The target is chorismate mutase from an Alphaproteobacteria bacterium.

Target sequence: MKILAPYRKRIDTLDREIIDLLRKRYDIIDEVSAIKEKENIAPVLQDRVDEVRENAANYAHDLGLDSDFIRSLWAQIIAHSCETEENFIQKARK

Starting minibinder sequence: SESERLRRAVEELKREARALFRAVAARGFRDPELLVDAADLWIAVLQLKSTIRIKFPGEGSRPLSEDEEIRREFEELRRRVEALRERVNR

Co-folded model of the target and the binder:
């Protein structure tokens, strides 16, 4: 529908910005992975995982977003980030 | 050896936990609590893997199979994966 085209363009722009921020988040994960490999630092604690996830859900609530949705979204981001970190360290130790 | 078998078992548990997480994620936003539980379990297995890497880096360390806390943690995670699989298949 042509009446919706301007809104689709606005959403496309925001989606790109969200993905750009995810890239920046993963850049930090990449930097942390290198440090943990070099310094043989222990894995992230479950308390910190829970804190990050719940902080995201609470902020979503404050903004009027569905907190359960954002919680599940951050669970995916965190789990994938942990796997990325472990894969980096595993490869570096070859 | 017993240590090699345990390392393989941990790696297989990691693959299984990842597969369950991906199966739950493929359902979309249908069951957000199940997705959080699946993500947490996958992370817990990754954390066990990291703990083994740090405590048993290779030559000169005592055998991995003799670490009772690691074996206890592995068995607990294995039970959690089995329970999650049943929830996913419900």
């Amino acid at each position: 529908m042509k009446i919706l085209a301007p809104y689709r363009k606005r959403i496309d722009t925001l989606d790109r910005e969200i993905i750009d921020l995810l890239r920046k988040r993963y850049d930090i994960i990449d930097e942390v992975s290198a440090i943990k490999e070099k310094e043989n630092i222990a894995p992230v604690l479950q308390d910190r995982v829970d804190e990050v996830r719940e902080n995201a859900a609470n902020y979503a609530h404050d903004l009027g977003l569905d907190s359960d949705f954002i919680r599940s979204l951050w669970a995916q981001i965190i789990a994938h980030s942990c796997e990325t970190e472990e894969n980096f360290i595993q490869k570096a130790r070859k | 050896s017993e240590s090699e078998r345990l390392r393989r078992a941990v790696e297989e548990l990691k693959r299984e936990a990842r597969a369950l997480f991906r199966a739950v994620a493929a359902r979309g936003f249908r069951d957000p609590e199940l997705l959080v539980d699946a993500a947490d379990l996958w992370i817990a297995v990754l954390q066990l893997k990291s703990t083994i890497r740090i405590k048993f880096p290779g030559e000169g360390s005592r055998p991995l199979s003799e670490d009772e806390e690691i074996r206890r943690e592995f068995e607990e995670l294995r039970r959690r994966v089995e329970a999650l699989r049943e929830r996913v298949n419900r």

All structures and binding outcomes described here are computed predictions, not measurements.

In round 1, is the binder predicted to attach to the target better after W42→Y?

Prediction: Yes, it attaches better. On the binder's second helix, W42 rests against target A79 and E83. Tyrosine gives up A79 but stays against E83 and hydrogen-bonds to it, probably because its hydroxyl is well placed for the carboxylate. Y42 enters the working design.

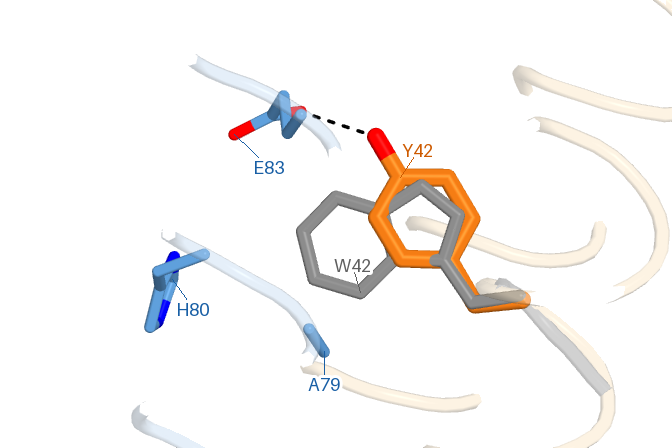
W42→Y near target A79, H80 and E83, with the old side chain gray, the new one orange and target residues blue. Here and below, any dashes link polar atoms that lie close in one sampled model; the text follows the consensus of the predictions, so the two can differ.

In round 2, which way do L46→M and Q47→H together shift predicted affinity?

Prediction: Upward; affinity likely rises. Both second-helix positions keep their partners: 46 lies against target C82 and E83, while 47 touches target P43 and hydrogen-bonds to the V44 backbone. Nearby, a salt bridge with target E86 passes from binder R53 to binder K49. Neither mutation can be credited alone, and both are kept.

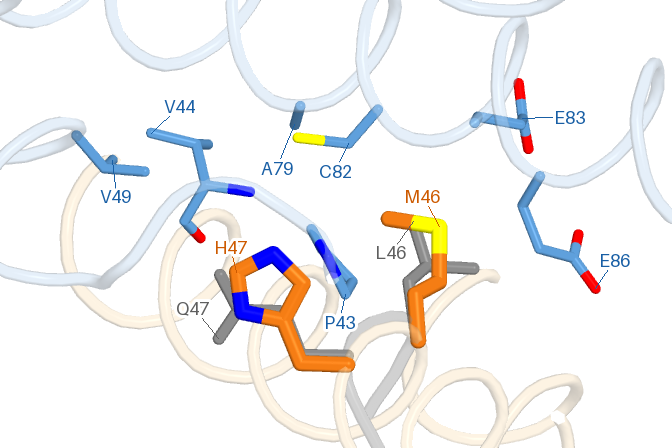
L46→M and Q47→H beside target P43, V44, C82 and E83.

What is the expected effect of Y42→L on binding in round 3?

Prediction: Negative. Tyrosine touches and hydrogen-bonds to target E83, whereas leucine finds no lasting partner. A shorter, nonpolar side chain seems poorly suited to this acidic spot. Y42 stays.

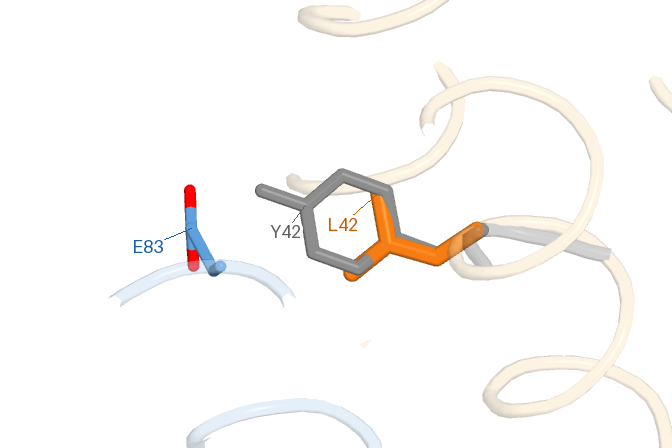
Y42→L near target E83.

Is my colleague right that round 4's H47→F variant is predicted to bind more poorly than the working design?

Prediction: No, binding is comparable. Phenylalanine keeps the contact with target P43 and exchanges the hydrogen bond to the V44 backbone for contact with target L45. The added nonpolar packing may offset the lost bond. The binder retains H47.

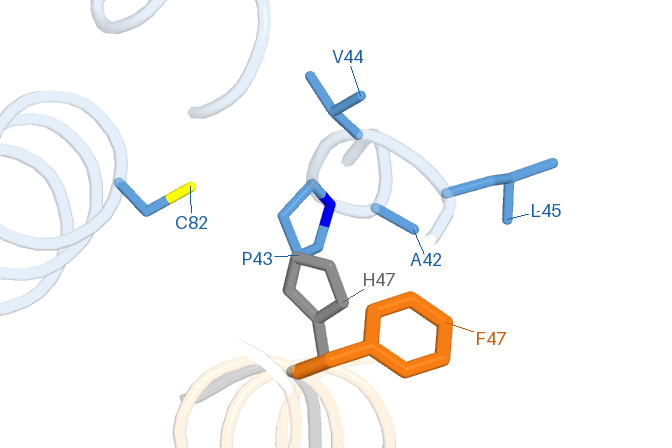
H47→F beside target P43, V44 and L45.

True or false: in round 5, the A39→H variant is modelled to bind less tightly than the working design?

Prediction: True, much less tightly. On the second helix, binder A39 sits against target A75. Histidine also reaches target I78 and hydrogen-bonds to target R53 and the A75 backbone. However, binder I43 loses target I78 and A79, and binder L35 loses target Q76. The bulk probably disturbs its neighbours' fit, so A39 stays.

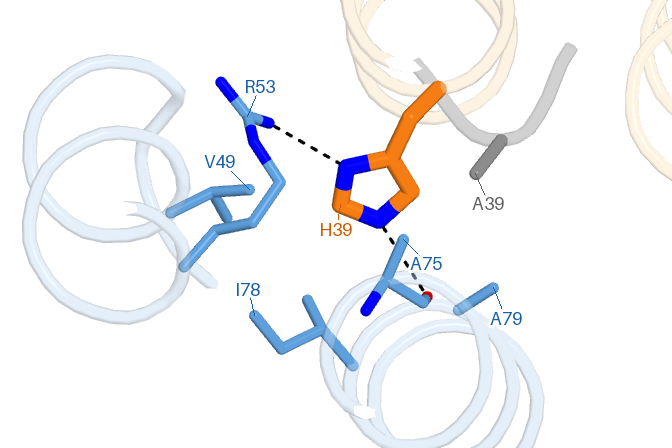
A39→H among target R53, A75 and I78.

Is the binder expected to attach better after A39→L in round 6?

Prediction: No, it attaches less well. Leucine adds target A79 to alanine's A75 contact, but again binder I43 parts from target I78 and binder L35 from target Q76. With polar and nonpolar replacements both faring worse, size is the likely problem. A39 remains.

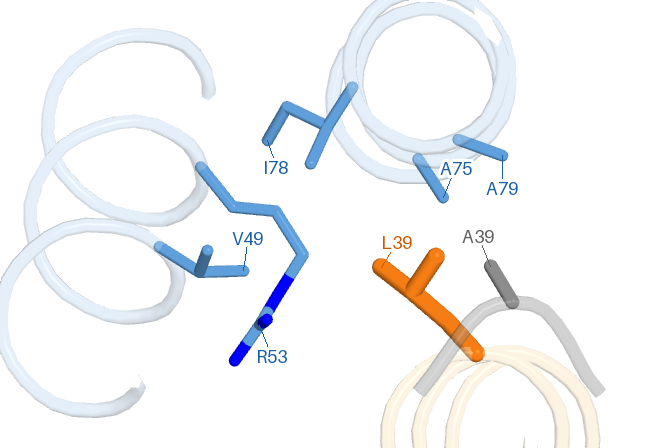
A39→L among target A75, I78 and A79.

In which direction do I43→L and R53→H move computed affinity in round 7?

Prediction: Downward; affinity likely drops sharply. Both sit on the second helix. Leucine keeps target V49, A79 and C82 but trades I78 for V44. Histidine replaces a like-charge encounter with target R93 by a hydrogen bond, yet loses arginine's bond to target N40 and contact with I89. Altered shape at 43 or shorter reach at 53 could be responsible. Neither is kept.

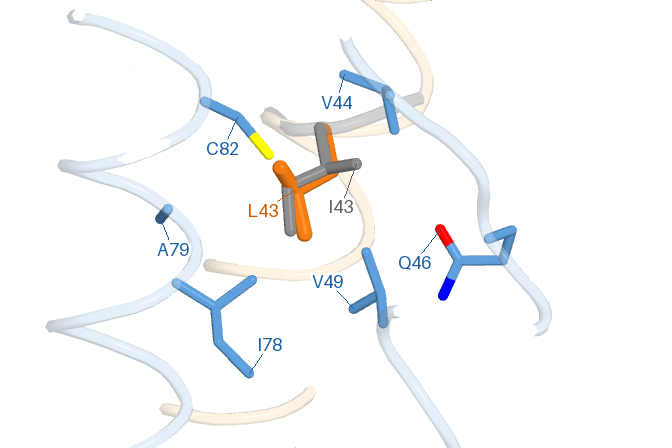
I43→L among target V44, V49, I78, A79 and C82.

What, briefly, is the predicted effect of Y42→R in round 8?

Prediction: Strongly negative. Arginine forms a salt bridge with target E83 but lacks tyrosine's packing there, and binder F21 loses target A79. Taken with tryptophan and leucine, this suggests the site prefers a ring that also hydrogen-bonds to E83, and that opposite charge is no substitute. Y42 stays.

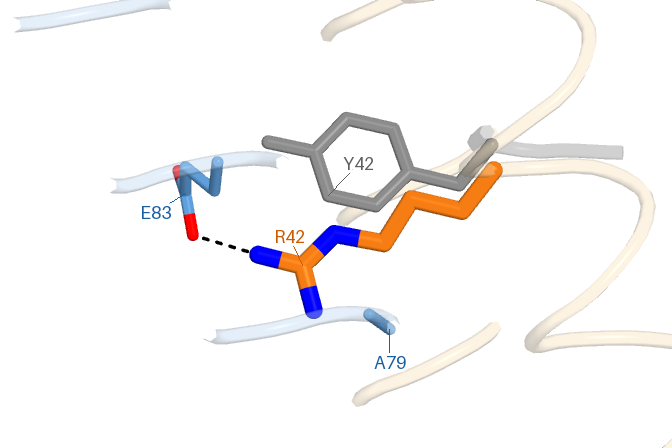
Y42→R near target A79 and E83.

My colleague expects K14→R, in round 9, to weaken binding. Do the predictions agree?

Prediction: No, binding is comparable. On the first helix, binder K14 forms a salt bridge with target E86, while arginine holds no stable contact. Binder K49 also lets go of target E86 and Q90, though binder M46 gains E86. The contacts do not explain why these losses cost so little. K14 is retained.

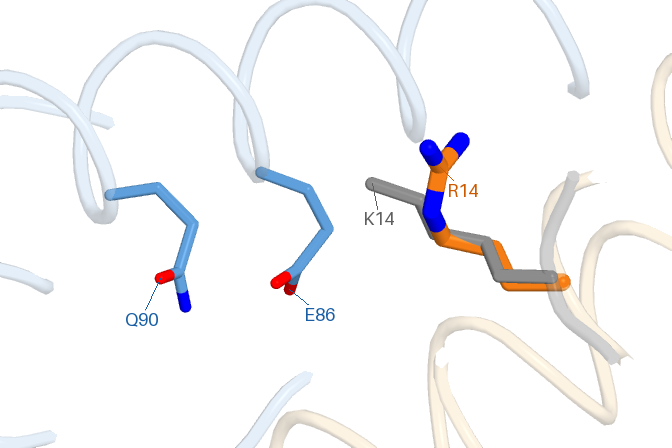
K14→R near target E86 and Q90.

True or false: round 10's variant, with R18→T and V36→I, is predicted to bind less tightly than the working design?

Prediction: True, far less tightly. On the first helix, threonine loses R18's salt bridge with target E83 and gains nothing. On the second, isoleucine touches target R53 and R71 just as valine does. The missing bridge is a plausible cause, but the mutations are not tested separately. Both are dropped.

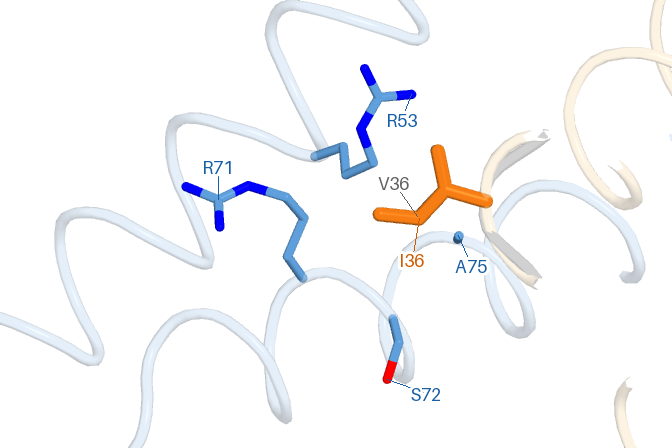
V36→I among target R53, R71, S72 and A75.

Does the modelled binder attach better after I54→V in round 11?

Prediction: No, about as before. Either side chain, late in the second helix, rests on target A42, so isoleucine's extra carbon appears to matter little. The working design keeps I54.

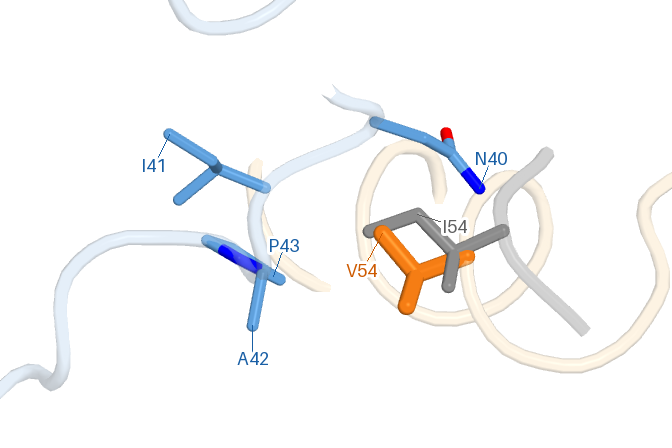
I54→V beside target N40, I41, A42 and P43.

Which way is P32→L expected to shift affinity in round 12?

Prediction: Downward; affinity likely drops. At the start of the second helix, proline only grazes target D68 and S72. Leucine settles against both, while binder F29 loses D68. A purely nonpolar group may be a poor partner for these polar residues. The mutation is set aside.

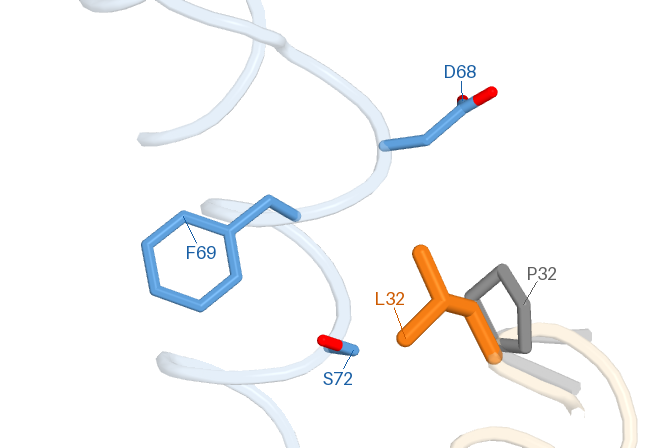
P32→L near target D68, F69 and S72.

In short, what does L35→F do to computed binding in round 13?

Prediction: The effect is strongly negative. On the second helix, leucine touches target Q76, and phenylalanine touches S72 as well. No contact is lost to explain the result, although the rigid ring may fit awkwardly. L35 stays.

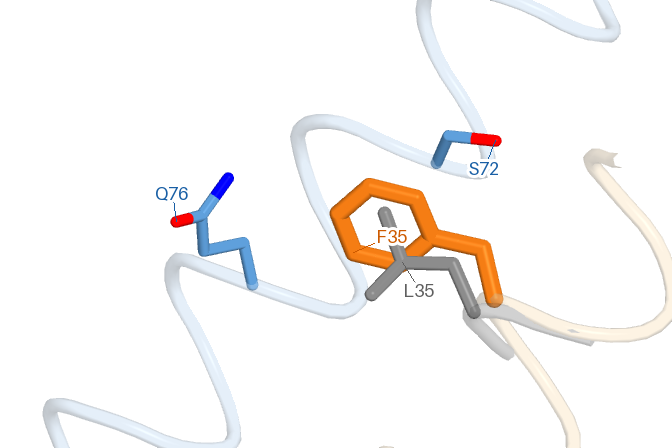
L35→F beside target S72 and Q76.

Is it true, as my colleague thinks, that F21→N with P32→H gives poorer predicted binding in round 14?

Prediction: No, the variant binds more strongly. On the first helix, F21 lies against target Q76 and A79, whereas asparagine hydrogen-bonds to Q76. Histidine turns proline's glancing touch into packing against target D68, F69 and S72, with a hydrogen bond to S72 that leucine cannot make. Binder F29, in the loop, shifts from target D68 to S72 and L73. Pairing polar groups may help, though neither mutation is isolated. Both join the working design.

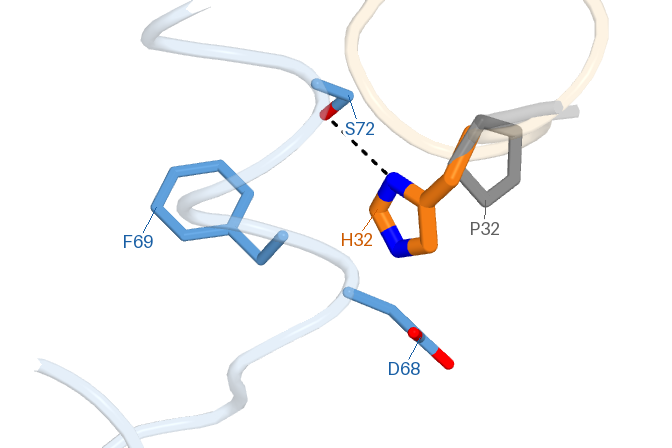
P32→H near target D68, F69 and S72.

True or false: the A25→V variant of round 15 is expected to bind less tightly than the working design?

Prediction: False; it binds more tightly. Alanine on the first helix scarcely reaches target Q76, while valine sits against it, with no contacts changing elsewhere. The extra methyl groups probably fill a small gap. V25 is carried forward.

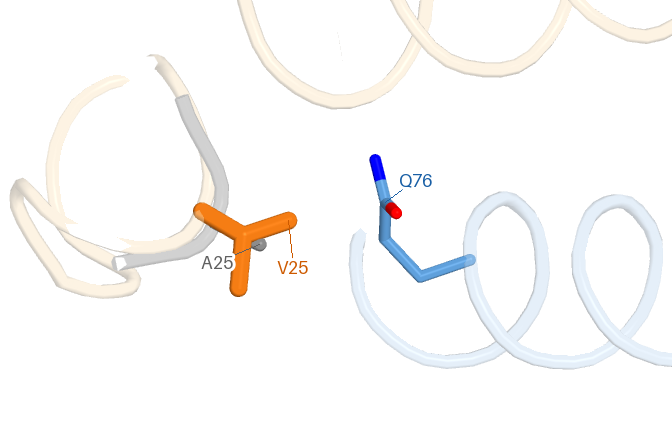
A25→V beside target Q76.

In round 16, is the binder predicted to attach better after A39→L and S50→A?

Prediction: No, it attaches far less well. Beforehand, binder A39 touches target A75 and Q76, and binder S50, further along the second helix, touches target P43. The variant cannot be placed reliably on the target, so its contacts are unknown. Leucine at 39 is already unfavorable in round 6, but the share due to S50→A is unclear. Neither is kept.

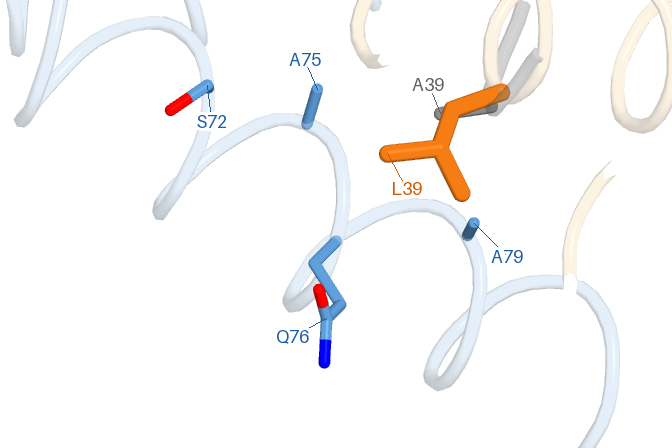
A39→L among target S72, A75, Q76 and A79.

The best design overall comes from round 15. It carries F21→N, A25→V, P32→H, W42→Y, L46→M and Q47→H, has a confidently modelled interface, and is predicted to bind far better than the start.

Final sequence: SESERLRRAVEELKREARALNRAVVARGFRDHELLVDAADLYIAVMHLKSTIRIKFPGEGSRPLSEDEEIRREFEELRRRVEALRERVNR

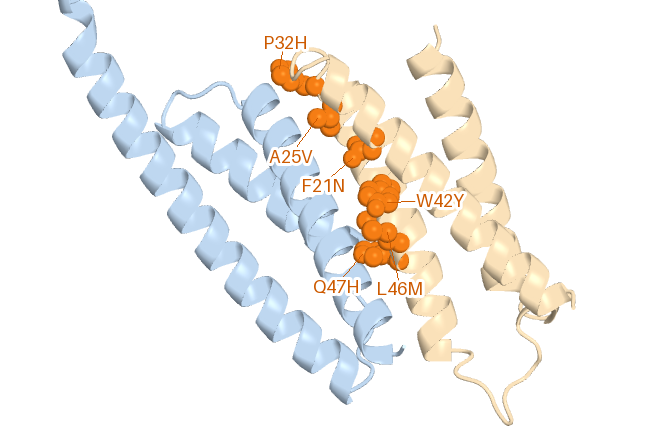
The whole final complex, with the target pale blue, the binder pale orange and side chains that differ from the start as orange spheres.

What does this target want from a binder?

The predictions favor an interface carried by the binder's second helix, with a small alanine at 39 against target A75 and nonpolar I43 and M46 around target C82. At target E83, they favor a hydrogen-bonding ring, binder Y42, alongside a salt bridge from binder R18. Around target Q76, they favor binder L35 and the modest bulk of V25, with F29 reaching in from the loop. Polar binder residues N21 and H32, bonding to target Q76 and S72 respectively, are supported only as a pair, as are M46 and H47. Binder positions 14, 47 and 54 tolerate arginine, phenylalanine and valine, respectively, with little predicted change.

The predictions disfavor larger side chains at binder position 39, phenylalanine at 35, leucine at 32, and leucine or arginine at 42, as well as I43→L with R53→H and R18→T with V36→I. Extra contacts alone do not ensure better predicted binding, especially when they come at the expense of a neighbour's fit.